The target was a YcfA family protein from Cyanophyceae.

Target sequence: MSKLKKLIKQFLNRPPEVKFEDLRLLLEAFGFEEKRSKGSHHSFRDSQGRTVTVPKKGGQKVKGVYVQQIIDLLNLEEWSDEDTESEEETD

Starting nanobody, numbered sequentially along the chain: QVQLVESGGGSVQAGGSLRLSCAASGVISSIYNMGWFRQAPGKQREFVAAIDLIIGDLYYADSVKGRFTITRDNAKNTMYLQMDSLKPEDTAVYYCNAQSWSPSSGYSDYWGQGTQVTVSS

Predicted starting complex, target first:
Amino acid sequence: MSKLKKLIKQFLNRPPEVKFEDLRLLLEAFGFEEKRSKGSHHSFRDSQGRTVTVPKKGGQKVKGVYVQQIIDLLNLEEWSDEDTESEEETD
Amino acid sequence: QVQLVESGGGSVQAGGSLRLSCAASGVISSIYNMGWFRQAPGKQREFVAAIDLIIGDLYYADSVKGRFTITRDNAKNTMYLQMDSLKPEDTAVYYCNAQSWSPSSGYSDYWGQGTQVTVSS
């Protein structure tokens, strides 16, 4: 299972919090870049104008409400097994 | 659903000023970010400025820092872009953008129709 698939499954489990690093890696895999941070808040943007800003709390964690926001922003539920994995069909 | 209506575009000489407005209406309680983008002929749309509506932080593209000021009137649900010291390179169609999210409605990305800004040398 790819690192991306593991991250997506982690988020789809809707944990009450996630590591900021895991959230950053997921967003980066979907083409977002961290553009600015101010205080505890980190803003991410992609090339198509989508954005999300998340607060990182002490201990390098992000609250679960932002997990749900990321699921919706990235449409992760539609990325499931119904998203064809070309790698599995093309050796 | 959200409607965004821009106004305030026009033509000015280099060094001049314009003030753009973007009025938001409809189901606006879920909007968490508003901003301005611009697109010049033959170029990709680029970020100009934004307000994070949750924490109040402001963001500017490097090309406009010190010349443009974004503000918001919460009571009127209107965002403004004050553009000073305009250059011919600022010539573009300027778009208002709003992003919304709630647990019940999910994510939505709204764009205005655009307003033309033309800066002559």

All structures and binding changes described here were computed predictions, not measurements.

Engineered into the starting nanobody, the Gly106 to Lys mutation loosened predicted binding. This CDR3 glycine had only grazed the target's Asp72. A lysine might have been expected to pair with that acid, but the variant could not be placed reliably on the target. The loop may have needed glycine's small size or backbone freedom, and the starting design remained the current lead.

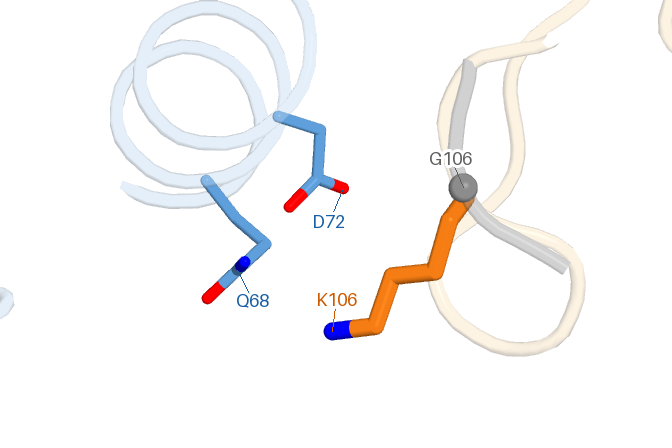
Gly106 to Lys near target Gln68 and Asp72, with the old residue in gray, the new one in orange and the target's residues in blue. These views use one predicted model apiece and draw its polar contacts as dashes; some don't hold up in repeat predictions, and the text doesn't count them.

After Tyr59 was changed to Val, the binder was predicted to hold the target more tightly than the current lead did. The CDR2 tyrosine had rested against target Arg36, whereas the smaller valine just brushed target Arg45. So light a contact did not explain the gain, although removing the ring may have freed space around Arg36. This variant became the current lead.

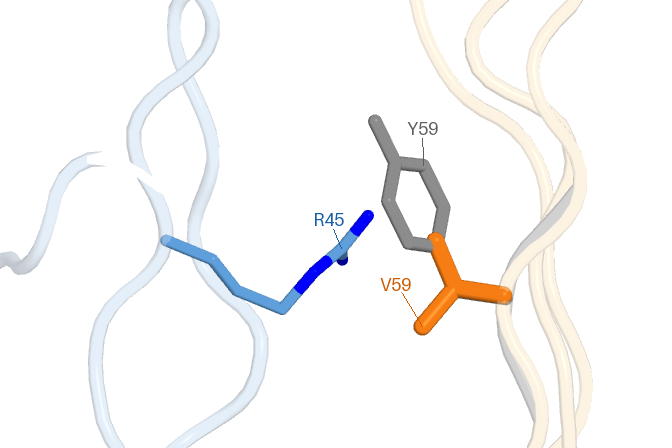
Tyr59 to Val near target Arg45, with the old binder laid onto the new pose.

With Ile55 mutated to Glu, the modelled complex seemed far more loosely bound. The isoleucine, in CDR2, had lain against Lys38 and His41 on the target's strands, and the variant had no dependable pose. Despite the nearby positive charge, this spot probably suited a nonpolar side chain that could cover the lysine's carbon chain and the histidine ring. Ile55 stayed.

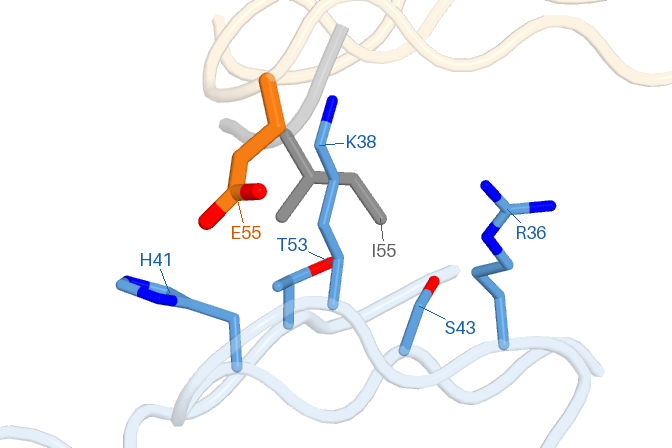
Ile55 to Glu, overlaid on the earlier design's pose, with target Arg36, Lys38, His41, Ser43 and Thr53.

Against the current lead, the Trp101 to Leu variant lost on predicted affinity. The CDR3 tryptophan had spread across Val65, Gln68, Gln69 and Asp72 on a target helix and donated a hydrogen bond to Asp72. Leucine reached only target Tyr66 and Gln69, and binder Gln99 lost its hydrogen bond to the backbone of target Gly49. New contacts elsewhere, including a hydrogen bond from binder Asn33 to target Arg45, apparently could not make up for the broad indole ring.

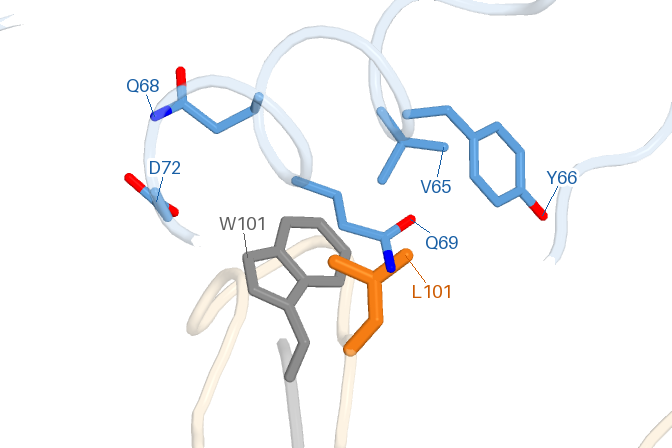
Trp101 to Leu with target Val65, Tyr66, Gln68, Gln69 and Asp72.

When Trp101 to Ser was introduced instead, the computed verdict for binding was impairment. Serine touched and hydrogen-bonded to target Gln69 but gave up the rest of the tryptophan's footprint. Again binder Asn33 gained its bond to target Arg45 while binder Gln99 lost its bond to target Gly49. A small polar group seemed no substitute for the ring's surface, and Trp101 was retained.

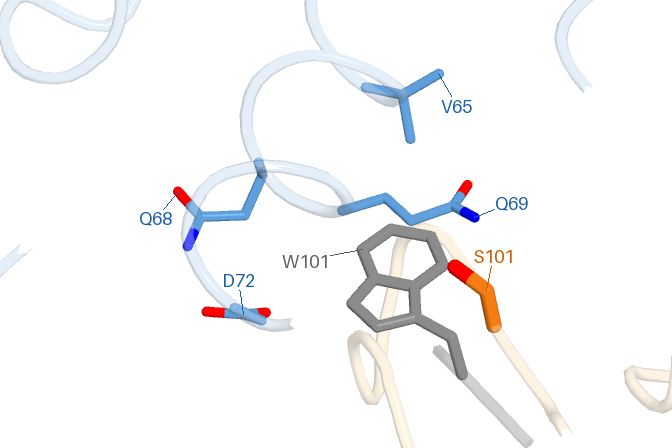
Trp101 to Ser with target Val65, Gln68, Gln69 and Asp72.

Built into the current lead, the Gly106 to Asp mutation weakened predicted binding. It set a negative charge close to target Asp72, and the bond from binder Gln99 to the backbone of target Gly49 disappeared. Repulsion may have contributed, but lysine had also fared worse here, which pointed to the loss of glycine as a shared cause. The mutation was dropped.

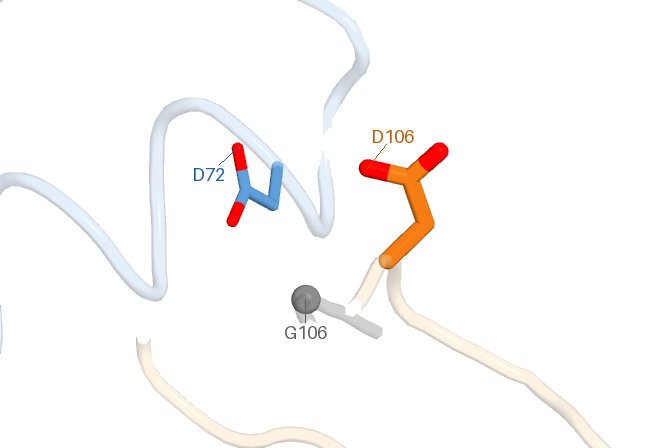
Gly106 to Asp beside target Asp72.

After Ile55 to Tyr, Trp101 to Leu and Tyr107 to Arg were made together, the binder was expected to grip far more loosely than the current lead. The mutations replaced the isoleucine on the target's strands, the tryptophan on its helix and the CDR3 tyrosine that lay against target Asp72 and Leu73. No reliable pose emerged. Leu101 had already been unfavorable alone, but each mutation's share could not be separated, and none was kept.

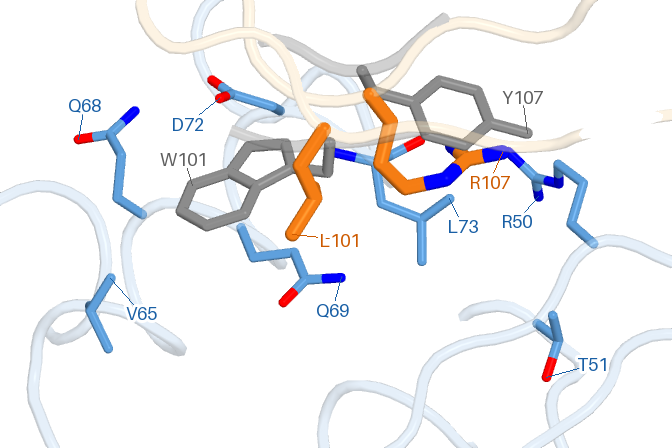
Tyr107 to Arg and Trp101 to Leu, overlaid on the earlier design's pose, with target residues including Arg50, Gln69, Asp72 and Leu73.

With Gly56 changed to Asp, the modelled complex appeared more tightly bound. This CDR2 glycine had made no lasting contact, and the aspartate came just within reach of target Lys38. No salt bridge was seen, so any direct benefit may have come from longer-range attraction to the basic patch around target Arg36 and Lys38. Asp56 joined Val59 in the current lead.

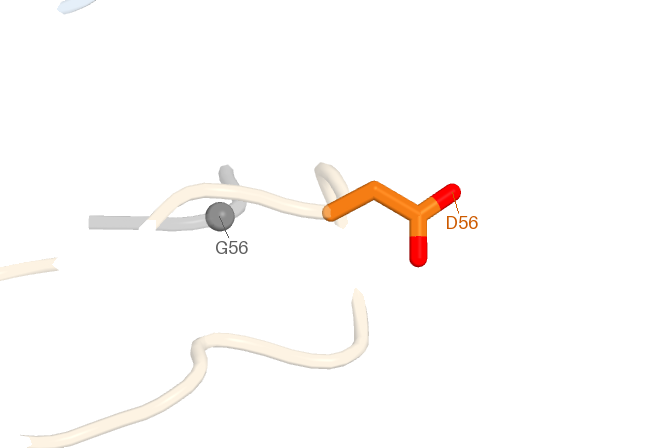
Gly56 to Asp, with no target residue close enough to be drawn.

Against the current lead, the variant combining Ile28 to Thr, Ile54 to Val and Asp109 to Gly won on predicted affinity by a wide margin. In CDR2, Ile54 had skimmed target His41, while the shorter valine settled against target Thr53. Position 28 in CDR1 and position 109 in CDR3 had no consistent target contact before or after. A closer fit on the strand was plausible, but no variant isolated it. All three mutations were carried forward.

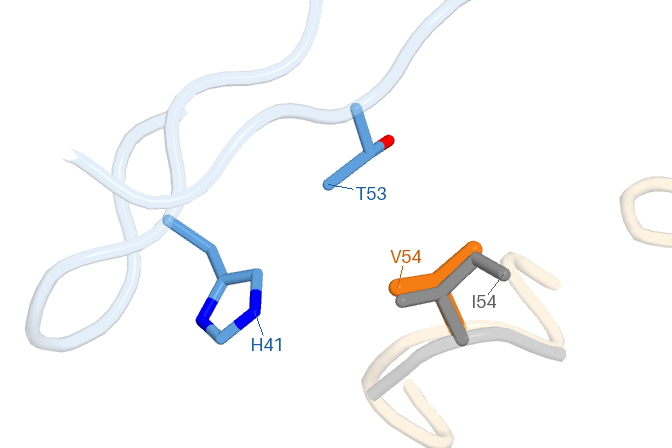
Ile54 to Val with target His41 and Thr53.

When Ile55 to Phe, Val59 to Glu and Tyr107 to Phe were introduced together, the prediction was severely impaired binding. Binder Phe55 kept contact with target His41 and Thr53 but traded Lys38 for the target's Pro55. Glu59 formed a salt bridge with target Arg45, which valine had only brushed. Phe107 stayed on target Leu73 but left Asp72 for Arg50. The salt bridge evidently did not secure a net gain, though no single mutation could be blamed, and the set was discarded.

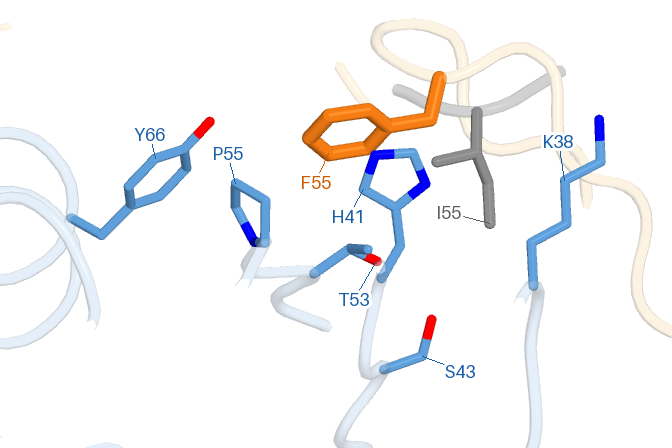
Ile55 to Phe with target Lys38, His41, Ser43, Thr53, Pro55 and Tyr66.

Placed alone in the current lead, the Tyr107 to Thr mutation greatly loosened predicted binding. Threonine still touched target Asp72 and Leu73 and even added a hydrogen bond to the Leu73 backbone, while binder Gln99 lost a hydrogen bond to target Thr51. These changes only partly explained so large a drop. The tyrosine ring may have filled space and steadied CDR3 in a way threonine could not, and Tyr107 stayed.

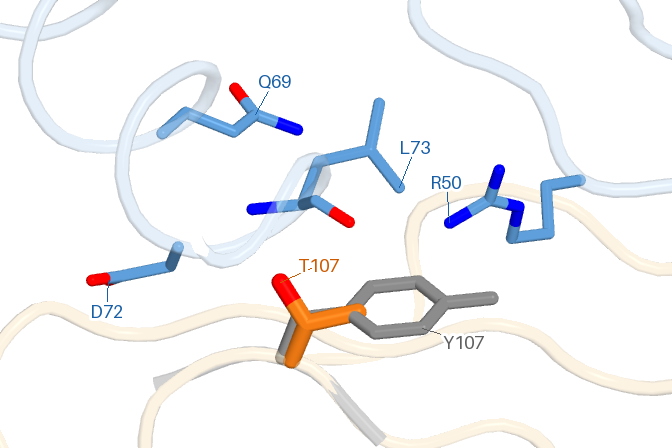
Tyr107 to Thr with target Arg50, Gln69, Asp72 and Leu73.

After Gly106 was replaced by Val, the binder's computed hold was far weaker than the current lead's. Where glycine had sat lightly beside target Asp72, valine yielded no trustworthy arrangement of the complex. Valine is uncharged, branched and restrictive of backbone angles, which strengthened the inference that this position needed room or flexibility. The current lead was unchanged.

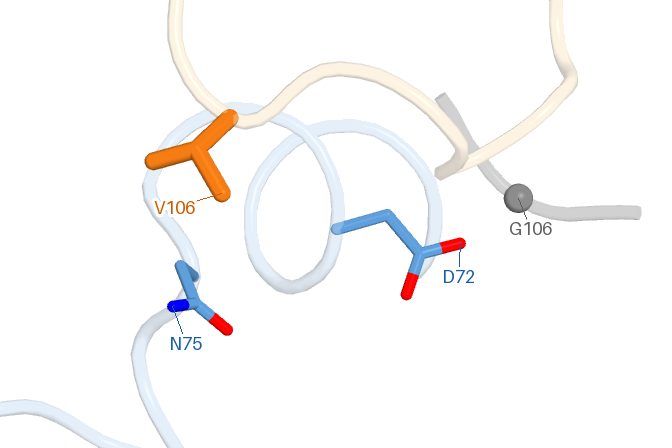
Gly106 to Val, overlaid on the earlier design's pose, with target Asp72 and Asn75.

With Trp101 to Leu made again, now in the updated lead, the modelled complex looked much more loosely bound. The tryptophan had still covered the target helix and bonded to Asp72, and this time the leucine variant had no convincing pose. The mutations gained in between had apparently not made the indole dispensable, and it was kept.

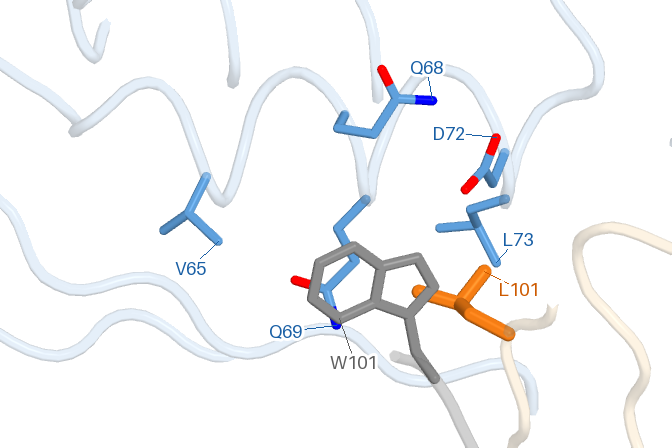
Trp101 to Leu with target Val65, Gln68, Gln69, Asp72 and Leu73.

Compared with the current lead, the Ser102 to Gly variant lost heavily on predicted affinity. This CDR3 serine had made only glancing contact with target Asp72, so direct contacts did not explain the result, and the variant's placement was uncertain. A glycine next to Trp101 may have left the loop too mobile to present that ring. Ser102 remained.

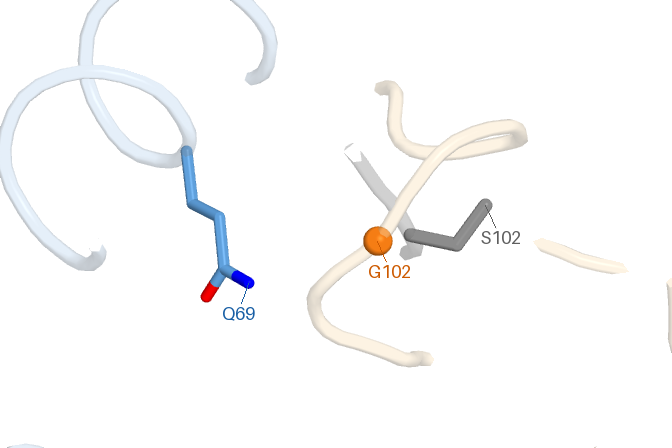
Ser102 to Gly near target Gln69.

When Asp57 to Tyr, Gly106 to Asp and Tyr107 to Phe were combined, the computed verdict was a large loss of binding. Asp57, in CDR2, had lain against target Arg36 and Lys38 and formed salt bridges that tyrosine could not replace. The other mutations altered residues beside target Asp72, and Asp106 had already been unfavorable alone. The variant gave no reliable pose, the loss could not be apportioned, and all three were dropped.

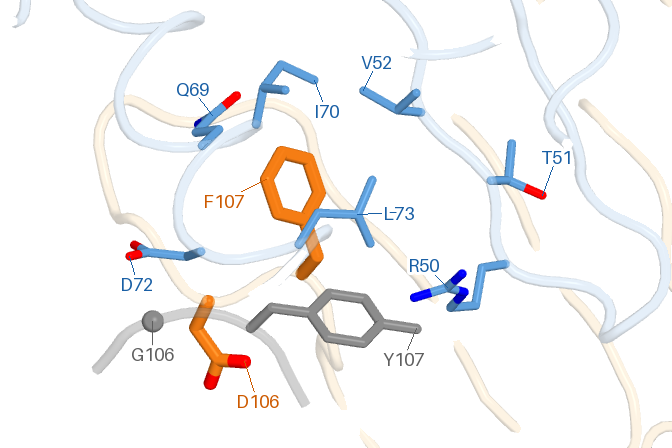
Tyr107 to Phe and Gly106 to Asp with target residues including Arg50, Gln69, Asp72 and Leu73.

Introduced into the current lead, the Gly106 to His mutation loosened predicted binding. Histidine leaned on target Asp72 and hydrogen-bonded to it, far more contact than glycine had made, so the contacts alone did not account for the loss. As with lysine, aspartate and valine, the cost probably lay in fitting a side chain into this part of the loop. Gly106 was retained.

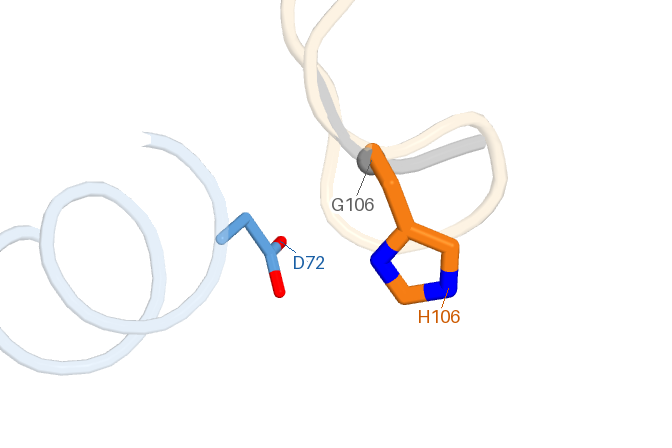
Gly106 to His beside target Asp72.

After Asp57 was changed to Trp, the binder was predicted to hold on more loosely than the current lead. Tryptophan spread over target Arg36, Ser37, Lys38, His41 and Ser43, and the backbone of binder Leu58 gained a hydrogen bond to Arg36. However, the salt bridges to Arg36 and Lys38 vanished. Binder Asp52 also lost its bond to target Ser43, and binder Val54 and Ile55 came away from target Thr53 and Lys38, respectively. Charge pairing and an undisturbed CDR2 seemed to matter more than added surface, and Asp57 stayed.

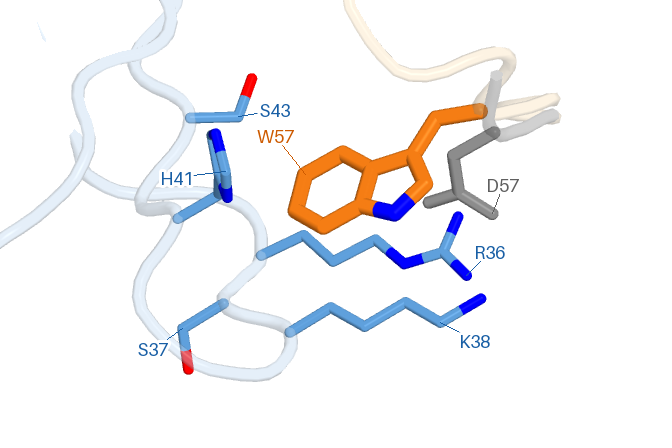
Asp57 to Trp with target Arg36, Ser37, Lys38, His41 and Ser43.

The best design overall carried Ile28 to Thr, Ile54 to Val, Gly56 to Asp, Tyr59 to Val and Asp109 to Gly. It was predicted to bind far better than the starting nanobody, and its interface was modelled with confidence.

Final sequence: QVQLVESGGGSVQAGGSLRLSCAASGVTSSIYNMGWFRQAPGKQREFVAAIDLVIDDLVYADSVKGRFTITRDNAKNTMYLQMDSLKPEDTAVYYCNAQSWSPSSGYSGYWGQGTQVTVSS

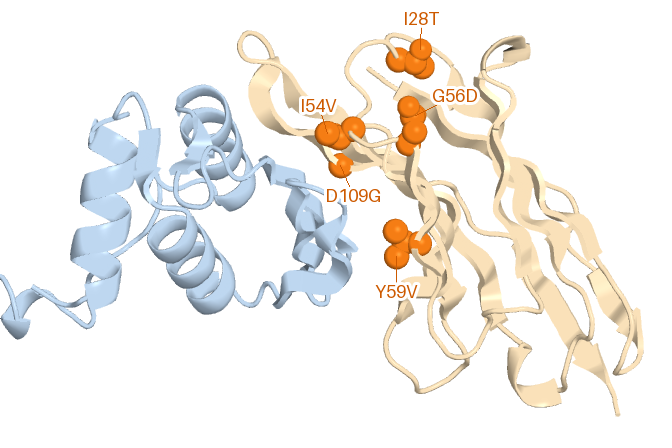
The whole final complex, with the target in pale blue, the binder in pale orange and the side chains that differ from the start as orange spheres.

Taken together, the predictions favored a binder that engaged both the target's strands and its helix. At the center, binder Tyr32 and Gln99 hydrogen-bonded to the backbone of target Thr51, with Gln99 also reaching that of Gly49. Binder Asn33, Phe37 and Phe47 rested on target Thr51, Gly49 and Arg45, respectively. None of these binder positions was varied.

On the strands, the predictions favored acidic CDR2 residues near the basic patch, with Asp57 pairing with target Arg36 and Lys38 and Asp56 close by, while Asp52 bonded to target Ser43 and Thr53. Compact aliphatic side chains suited binder positions 55 and 59, and possibly 54. On the helix, the preference was for large aromatics with a polar group, Trp101 and Tyr107, in a loop that kept Ser102 and Gly106.

The predictions argued against shrinking either aromatic, placing an acid at position 55, trading the charge of Asp57 for bulk, putting glycine at position 102, or giving position 106 any of the side chains tried. An added hydrogen bond or salt bridge was not by itself a sign of tighter predicted binding.